The target is a winged helix-turn-helix domain-containing protein from Eubacteriales, and the sequence used here may represent just one of its domains. The site spans the N-terminal helix, the loop that follows it, part of a second helix and residues near the C-terminus. The binder is an antibody Fv, numbered sequentially along each chain.

Target sequence: MTHHEFAVLAYLARHPGWVFSASQIYEAVWDRDGEHCGTAVASVISQIRRKLTPDTPKGGYIRTVLGSGYKFESVI

Starting Fv: VH: QVQLVQSGAEVKKPGASVKVSCKASGYTIARYVTHWVRQAPGQGLEYMGWIFALLEMINYAQKFQGRVTMTRDTSISTVYMEVRRLRSDDTAVYYCATYLYYSEVWGQGTLVTVSS VL: DIVMTQSPSSLSASVGDRVTITCRASQNILNLVHWYQHEPGKAPKLLIYAASNLQGGVTSRFSGSGSGTDFTLTISTLQPEDFATYYCLQGFSISETFGGGTKVDIK

Structure prediction before any mutation:
Amino acid sequence: MTHHEFAVLAYLARHPGWVFSASQIYEAVWDRDGEHCGTAVASVISQIRRKLTPDTPKGGYIRTVLGSGYKFESVI
Amino acid sequence: QVQLVQSGAEVKKPGASVKVSCKASGYTIARYVTHWVRQAPGQGLEYMGWIFALLEMINYAQKFQGRVTMTRDTSISTVYMEVRRLRSDDTAVYYCATYLYYSEVWGQGTLVTVSS
Amino acid sequence: DIVMTQSPSSLSASVGDRVTITCRASQNILNLVHWYQHEPGKAPKLLIYAASNLQGGVTSRFSGSGSGTDFTLTISTLQPEDFATYYCLQGFSISETFGGGTKVDIK
Repeated sequence: MTHHEFAVLAYLARHPGWVFSASQIYEAVWDRDGEHCGTAVASVISQIRRKLTPDTPKGGYIRTVLGSGYKFESVI
Repeated sequence: QVQLVQSGAEVKKPGASVKVSCKASGYTIARYVTHWVRQAPGQGLEYMGWIFALLEMINYAQKFQGRVTMTRDTSISTVYMEVRRLRSDDTAVYYCATYLYYSEVWGQGTLVTVSS
Repeated sequence: DIVMTQSPSSLSASVGDRVTITCRASQNILNLVHWYQHEPGKAPKLLIYAASNLQGGVTSRFSGSGSGTDFTLTISTLQPEDFATYYCLQGFSISETFGGGTKVDIK
């Protein structure tokens, strides 16, 4: 996994079940203003899912909360 | 029952090291981030850092970078925090903690006393 | 690290009083402040997460507000069990930081 992929996953994992918006994740991990951040965060989340749980594109450790953001959810 | 149990109190001399253990029961410690926090006598809470054993990721607060090492032994559901080159101002109660889906679990605390 | 400046450092209050505690962050942390209660001899207890969300099992006398740099914890009607030290914690940065604490003493 890339530096940003590890950082995003660890950022969410600190507080399982807490929802973080794309801008919150982007500003914390990229350390800059979150303009147009949704594509960058979504791309990194997609890569995390593909690399950790390749059989379940929506599953694994990260859940999307529609209209809100992302949360860490440890599977089984 | 979900529980974190820490190692017992320790008395150390300046310059020594201390390694505090934090053993989880009722959940898989590797799958969650474990946080470390301390409180010196008469002082507030101080965040030390965290370890995510699954990804072998660790973050240290800047004050502790270079003196603190966090490790794990997932076979016994345990994480460790070691402070090297102890000073008298490292005297504190050290806590491990984790968050499990809107609930929090704290260890009972480990008093480390650094005196000559 | 992000500095959290908490005020007041201590206060005296009576049962039934409304208590207000503030934290100011050294930079914009969005809504990523959390509030803890700490009694000597016990582990800290999470009260409020992400500025305004009440933790499960916590009495609704506690509430939180704020965003950006300025945050408030409010105890609406102080009870005997609320005499403790309160801490804000910023969870915005991967390297989290506590405020200095506010000790709430019986008047």

All structures and binding outcomes here come from computation, and none has been measured. Each candidate carries one or more swaps and is compared with the baseline, the best design up to that point. Binder residues are identified as heavy-chain or light-chain; all others belong to the target.

The first candidate is heavy-chain Y99→W/light-chain G91→S. The tyrosine rests against H15, and the glycine backbone hydrogen-bonds to R14. Scored against the baseline, its predicted binding is equivalent. The tryptophan additionally reaches P16 and W18 and bonds to the P16 backbone, while the serine preserves the R14 bond. The extra contacts bring no evident advantage, and the starting design stays.

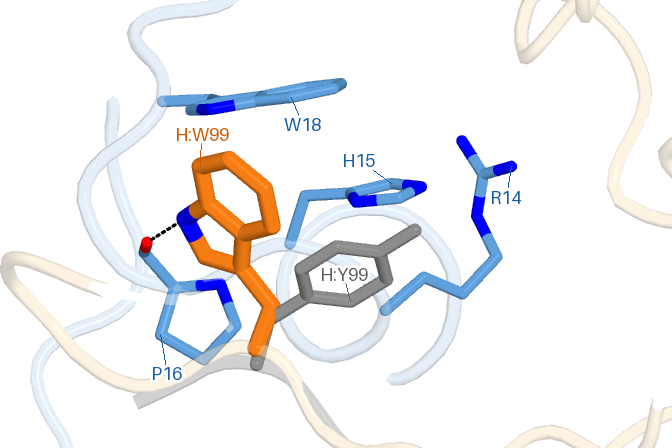
Heavy-chain Y99→W beside R14, H15, P16 and W18, with the old side chain in gray, the new one in orange and target residues in blue. The close-ups each come from a single predicted structure, whose polar contacts are dashed; the text goes by what most predictions agree on, which may be fewer bonds.

In heavy-chain V33→W/light-chain L32→D, the valine lies against A13 and R14, and the leucine against F20 and Q24. What follows for modelled binding is severe impairment. The complex cannot be placed with confidence, so no new contacts can be described. An indole may overfill the valine's space, or a carboxylate may be poorly tolerated beside F20.

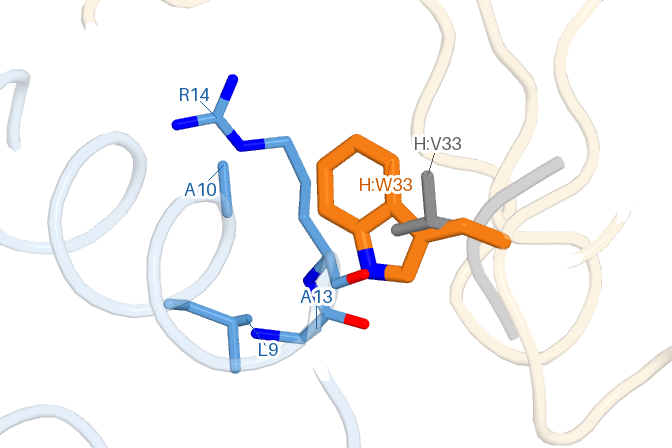
Heavy-chain V33→W with L9, A10, A13 and R14.

Heavy-chain L54→S/light-chain G91→S replaces a leucine touching Y61 and the glycine bonded to R14. No effect on affinity is expected. The heavy-chain serine has no stable partner, and the light-chain serine keeps the backbone bond. Either both swaps matter little or they offset each other, and the pair is not retained.

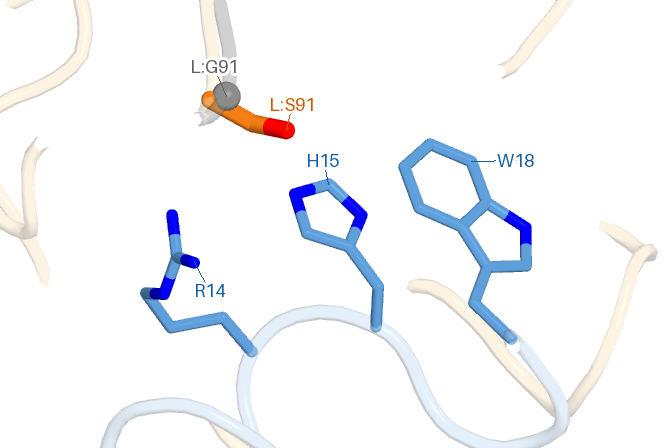
Light-chain G91→S with R14, H15 and W18.

Heavy-chain R31→G/Y101→D removes an arginine that bonds to the V75 backbone and a tyrosine lying on E73 and S74. Binding is predicted to be better, and both swaps enter the baseline. The glycine backbone now bonds to S74, and heavy-chain T28 meets I76, although the aspartate sits near the like charge of E73. Shedding two large side chains plausibly lets the heavy chain settle closer to the target's C-terminus.

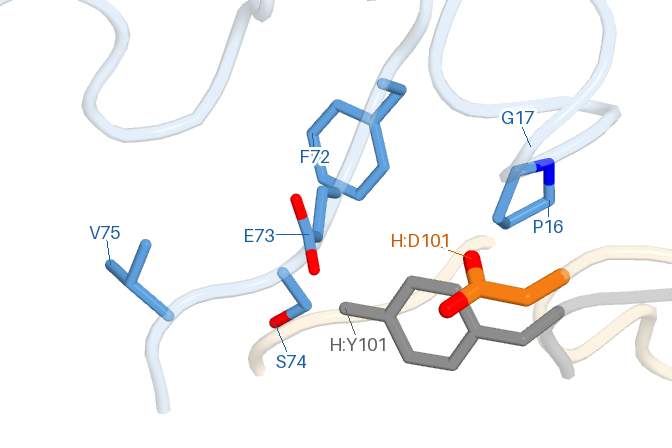
Heavy-chain Y101→D with P16, G17, E73, S74 and V75.

Light-chain G91→S is next made alone, at the glycine whose backbone binds R14. The computed result is enhanced binding, and the serine is carried forward. The same backbone bond persists, so the contacts do not explain the gain, though serine may restrict a flexible loop. Its two earlier appearances, with other swaps and on another baseline, show no such benefit, suggesting that context matters.

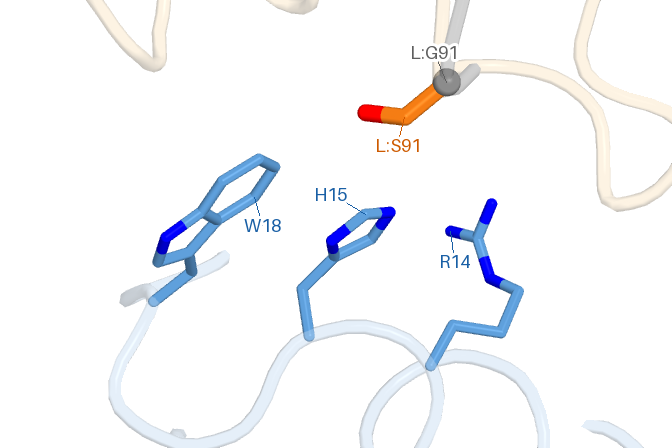
Light-chain G91→S beside R14, H15 and W18.

Heavy-chain T28→I alters the threonine that touches I76. The expected effect on affinity is negligible, leaving the baseline unchanged. Isoleucine touches the same residue, and this peripheral contact apparently accepts either β-branched side chain.

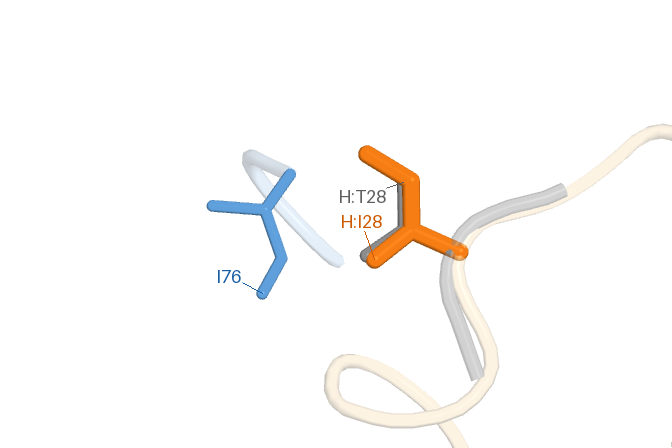
Heavy-chain T28→I with I76.

Heavy-chain L55→N/light-chain Y49→R exchanges a leucine on F6 and a framework tyrosine on W18. Its predicted binding is worse than the baseline's. Both replacements keep those partners, but heavy-chain G31 loses its bond to S74. An amide and a charged group probably suit these aromatic surfaces less well, although their individual costs cannot be separated.

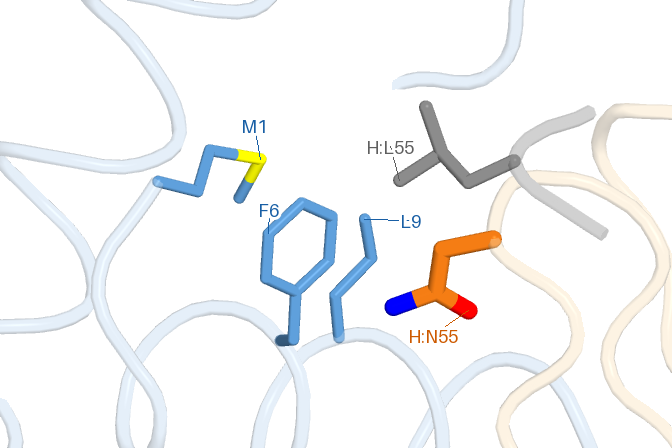
Heavy-chain L55→N with M1, F6 and L9.

In heavy-chain Y102→F/light-chain L32→M, the tyrosine has no consistent contact in the current baseline, while the leucine touches F20 and Q24. Modelled binding is enhanced, and both swaps are kept. The phenylalanine lies on G17 and W18, and the methionine reaches Y11, H15, W18 and F20. Other contacts shift, with heavy-chain H35 losing its bond to the R14 backbone and heavy-chain W50 gaining F6. A ring without a hydroxyl and a flexible nonpolar chain may together fit the aromatic cluster around W18 more closely.

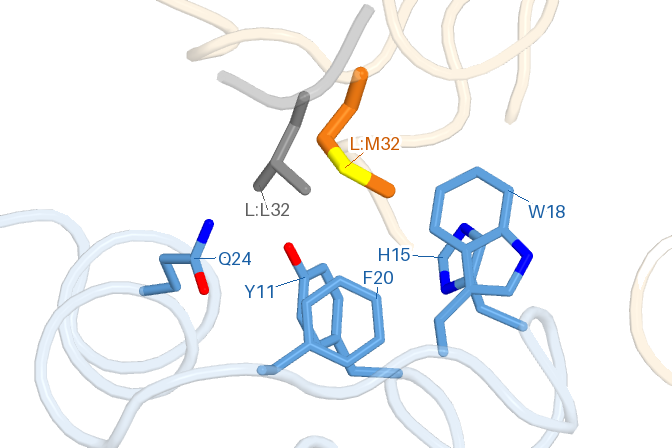
Light-chain L32→M among Y11, H15, W18, F20 and Q24.

Heavy-chain G31→R/D101→Y restores two starting residues, replacing the glycine bonded to S74 and the aspartate that now rests on P16. The predicted effect on affinity is strongly detrimental. The arginine touches S74 and I76, and the tyrosine covers P16 and G17 and bonds to the S74 backbone. However, the glycine's bond disappears, as do the contacts of heavy-chain T28, W50 and L55 with I76, F6 and L52, respectively. This supports the inference that bulk at one or both positions disturbs the wider fit.

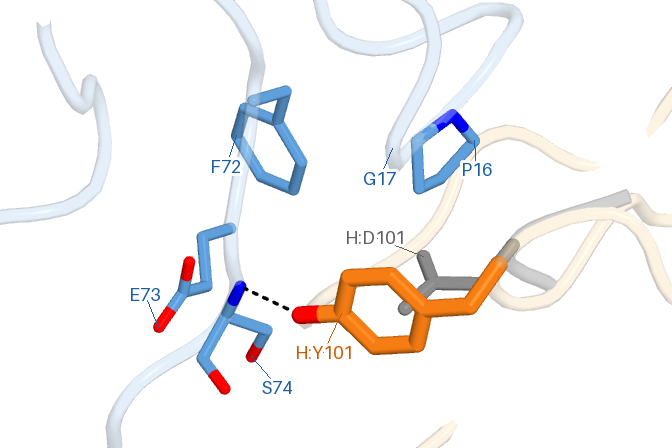
Heavy-chain D101→Y with P16, G17, E73 and S74.

Heavy-chain T28→I/F52→L/E56→G changes the threonine on I76, a phenylalanine against L9, A13 and F72, and a glutamate with no stable partner. Computed binding is judged equivalent, and none is adopted. The isoleucine keeps I76, the leucine only grazes A13, and the glycine makes no lasting contact. New contacts from heavy-chain L55 to Y61 and light-chain I94 to A10 may compensate for the missing ring.

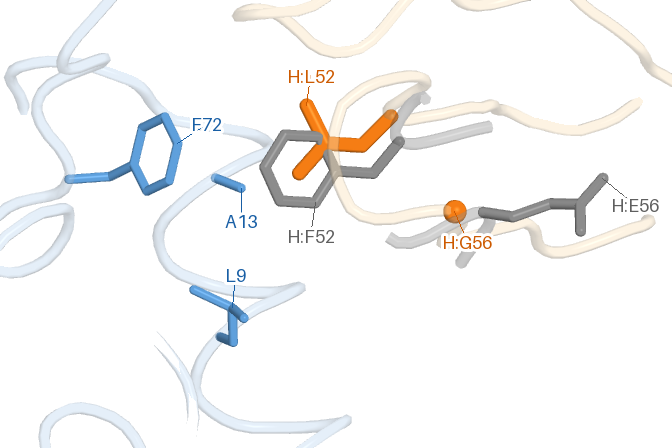
Heavy-chain F52→L/E56→G with L9, A13 and F72.

Light-chain F92→S removes a ring lying across E27 and A28. No net change in binding is predicted, so the baseline stands. The serine merely brushes Y11 and R14, while heavy-chain T28 gains a bond to the I76 backbone. The ring's contact with the second helix seems to contribute little.

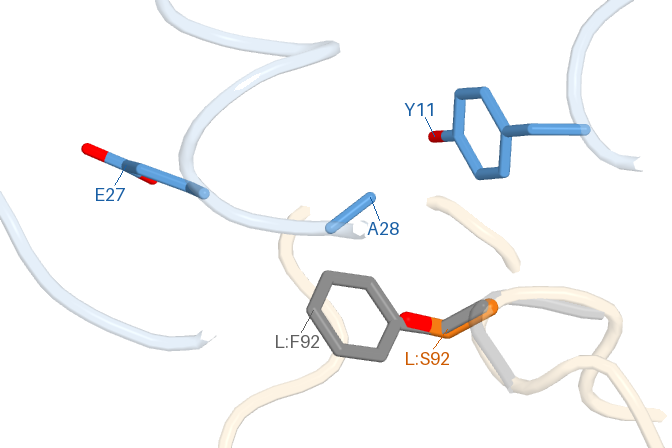
Light-chain F92→S with Y11, E27 and A28.

Heavy-chain Y32→W enlarges a residue that touches both P16 and S74. The expected effect on affinity is sharply detrimental. Tryptophan retains only S74, and heavy-chain T28 parts from I76. Tyrosine appears to have the shape needed to bridge the loop and the C-terminal segment, which the larger indole fails to reproduce.

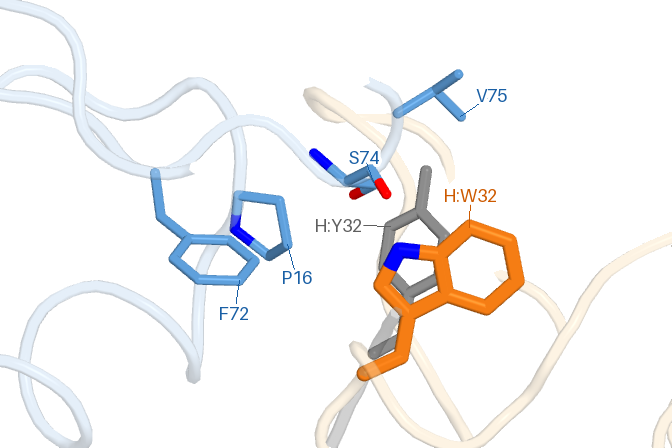
Heavy-chain Y32→W with P16, F72, S74 and V75.

Light-chain H34→R/S91→P replaces a histidine on W18 and the serine, which by now bonds to both R14 and H15 and lies against the latter. Predicted binding falls below the baseline's. The arginine leaves W18 and scarcely reaches H15, whereas the proline keeps backbone bonds to R14 and H15. Lost W18 packing and added positive charge near R14 are plausible causes, though proline may also strain the loop.

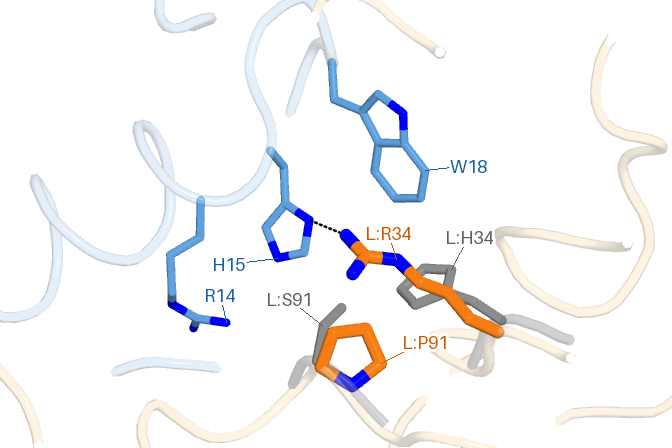
Light-chain H34→R/S91→P with R14, H15 and W18.

Heavy-chain L54→Y/light-chain Y49→W/S91→G alters the leucine on Y61, the tyrosine on W18 and the serine beside R14 and H15. Modelled binding is impaired. The new tyrosine touches Y61 and I76 and the tryptophan stays on W18, but the glycine, while keeping backbone bonds, no longer packs against H15. Heavy-chain F52 also loses L9. The decline agrees with the earlier benefit of serine, although the larger rings may share responsibility.

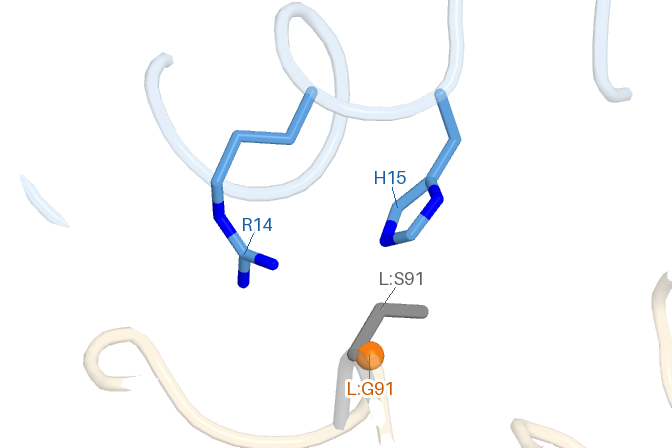
Light-chain S91→G with R14 and H15.

Heavy-chain F52→W/D101→E lengthens the residue against L9, A13 and F72 and the one against P16. The computed effect on affinity is detrimental. The tryptophan adds Y61, the glutamate bonds to the S74 backbone, and light-chain L30 and N31 engage Q24. Meanwhile, heavy-chain W50 and light-chain I94 both leave F6, and light-chain M32 leaves H15. The added bulk may shift the Fv, trading central packing for contacts at the margins.

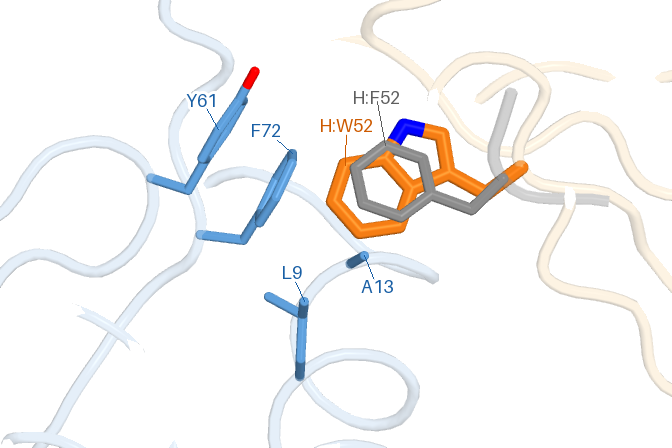
Heavy-chain F52→W with L9, A13, Y61 and F72.

In light-chain A50→L/I94→V, the alanine touches W18 and the isoleucine F6. Against the baseline, binding is predicted to be worse. The leucine stays on W18, but light-chain M32 loses that contact, and the valine leaves F6 and only skims A10 and R14. Crowding at W18 and insufficient reach toward F6 could each contribute.

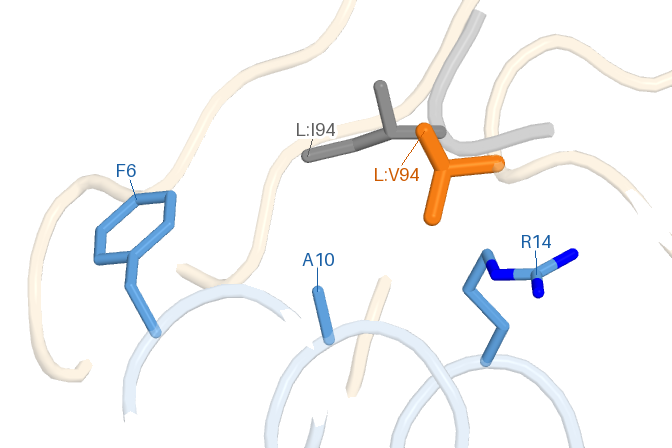
Light-chain I94→V with F6, A10 and R14.

Heavy-chain T28→I/L54→A/E104→Q changes the threonine on I76, the leucine on Y61 and a glutamate without a steady contact. What follows for modelled binding is enhancement, and all three join the baseline. The isoleucine keeps I76, the alanine barely reaches Y61 and I76, and the glutamine remains unengaged. Heavy-chain F52 and L55 now meet Y61, the former giving up L9, and heavy-chain M57 reaches M1. The alanine may make room for its neighbours, or removing a charge may help indirectly. Neither is tested alone, and the isoleucine by itself is neutral on an earlier baseline.

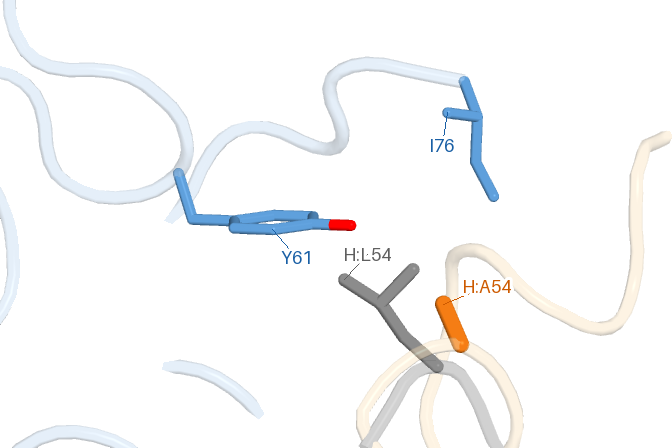
Heavy-chain L54→A with Y61 and I76.

Heavy-chain Y32→Q/light-chain Q27→H replaces the tyrosine spanning P16 and S74 and a glutamine that grazes D31. The expected effect on affinity is detrimental. The new glutamine keeps only S74, the histidine finds no stable partner, and heavy-chain G31 loses its S74 bond, though heavy-chain D101 gains one. As with tryptophan, the P16 contact vanishes, which points to the tyrosine's removal as the likelier cause.

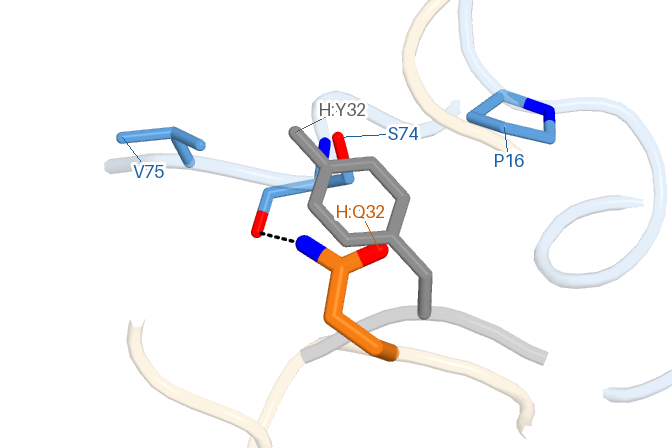
Heavy-chain Y32→Q with P16, S74 and V75.

The best design overall carries heavy-chain T28→I/R31→G/L54→A/Y101→D/Y102→F/E104→Q and light-chain L32→M/G91→S. Its interface is modelled with confidence, and its predicted binding is far better than that of the starting Fv.

Final Fv: VH: QVQLVQSGAEVKKPGASVKVSCKASGYIIAGYVTHWVRQAPGQGLEYMGWIFAALEMINYAQKFQGRVTMTRDTSISTVYMEVRRLRSDDTAVYYCATYLDFSQVWGQGTLVTVSS VL: DIVMTQSPSSLSASVGDRVTITCRASQNILNMVHWYQHEPGKAPKLLIYAASNLQGGVTSRFSGSGSGTDFTLTISTLQPEDFATYYCLQSFSISETFGGGTKVDIK

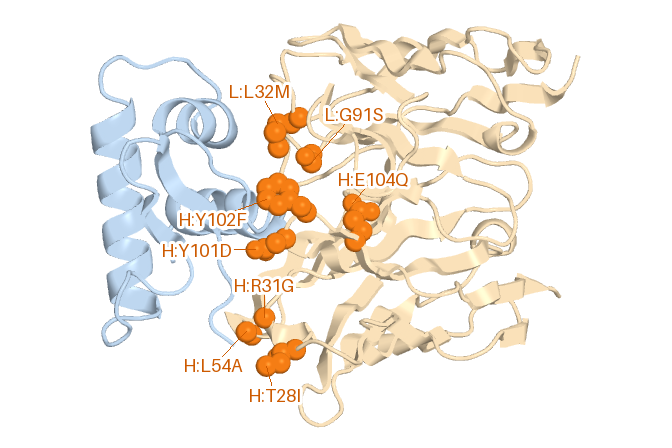
The whole final complex, with the target in pale blue, the binder in pale orange and side chains that differ from the start as orange spheres.

The predictions favor a binder that surrounds R14, H15 and W18. In the final model, R14 forms a salt bridge with light-chain E96 and hydrogen bonds with the backbones of light-chain S91 and S93, and is flanked by heavy-chain V33, H35 and W50. Serine is preferred to glycine at light-chain 91, beside H15. W18 takes aromatic and nonpolar neighbours, namely heavy-chain F102 and light-chain M32, H34, Y49 and A50. The F6 and A10 face of the first helix calls for hydrophobic side chains with enough reach, such as heavy-chain W50 and M57 and light-chain I94. Toward the C-terminus, the favored arrangement is heavy-chain Y32 bridging P16 and S74, with small residues at heavy-chain 31 and 101. Heavy-chain 28 and light-chain 92 are more permissive.

The predictions disfavor tryptophan at heavy-chain 32 and, on the evidence of combined swaps only, extra bulk at heavy-chain 31, 33, 52 and 101 and charged replacements around W18 and F20. An added contact or hydrogen bond is not expected to help if it displaces the packing already in place.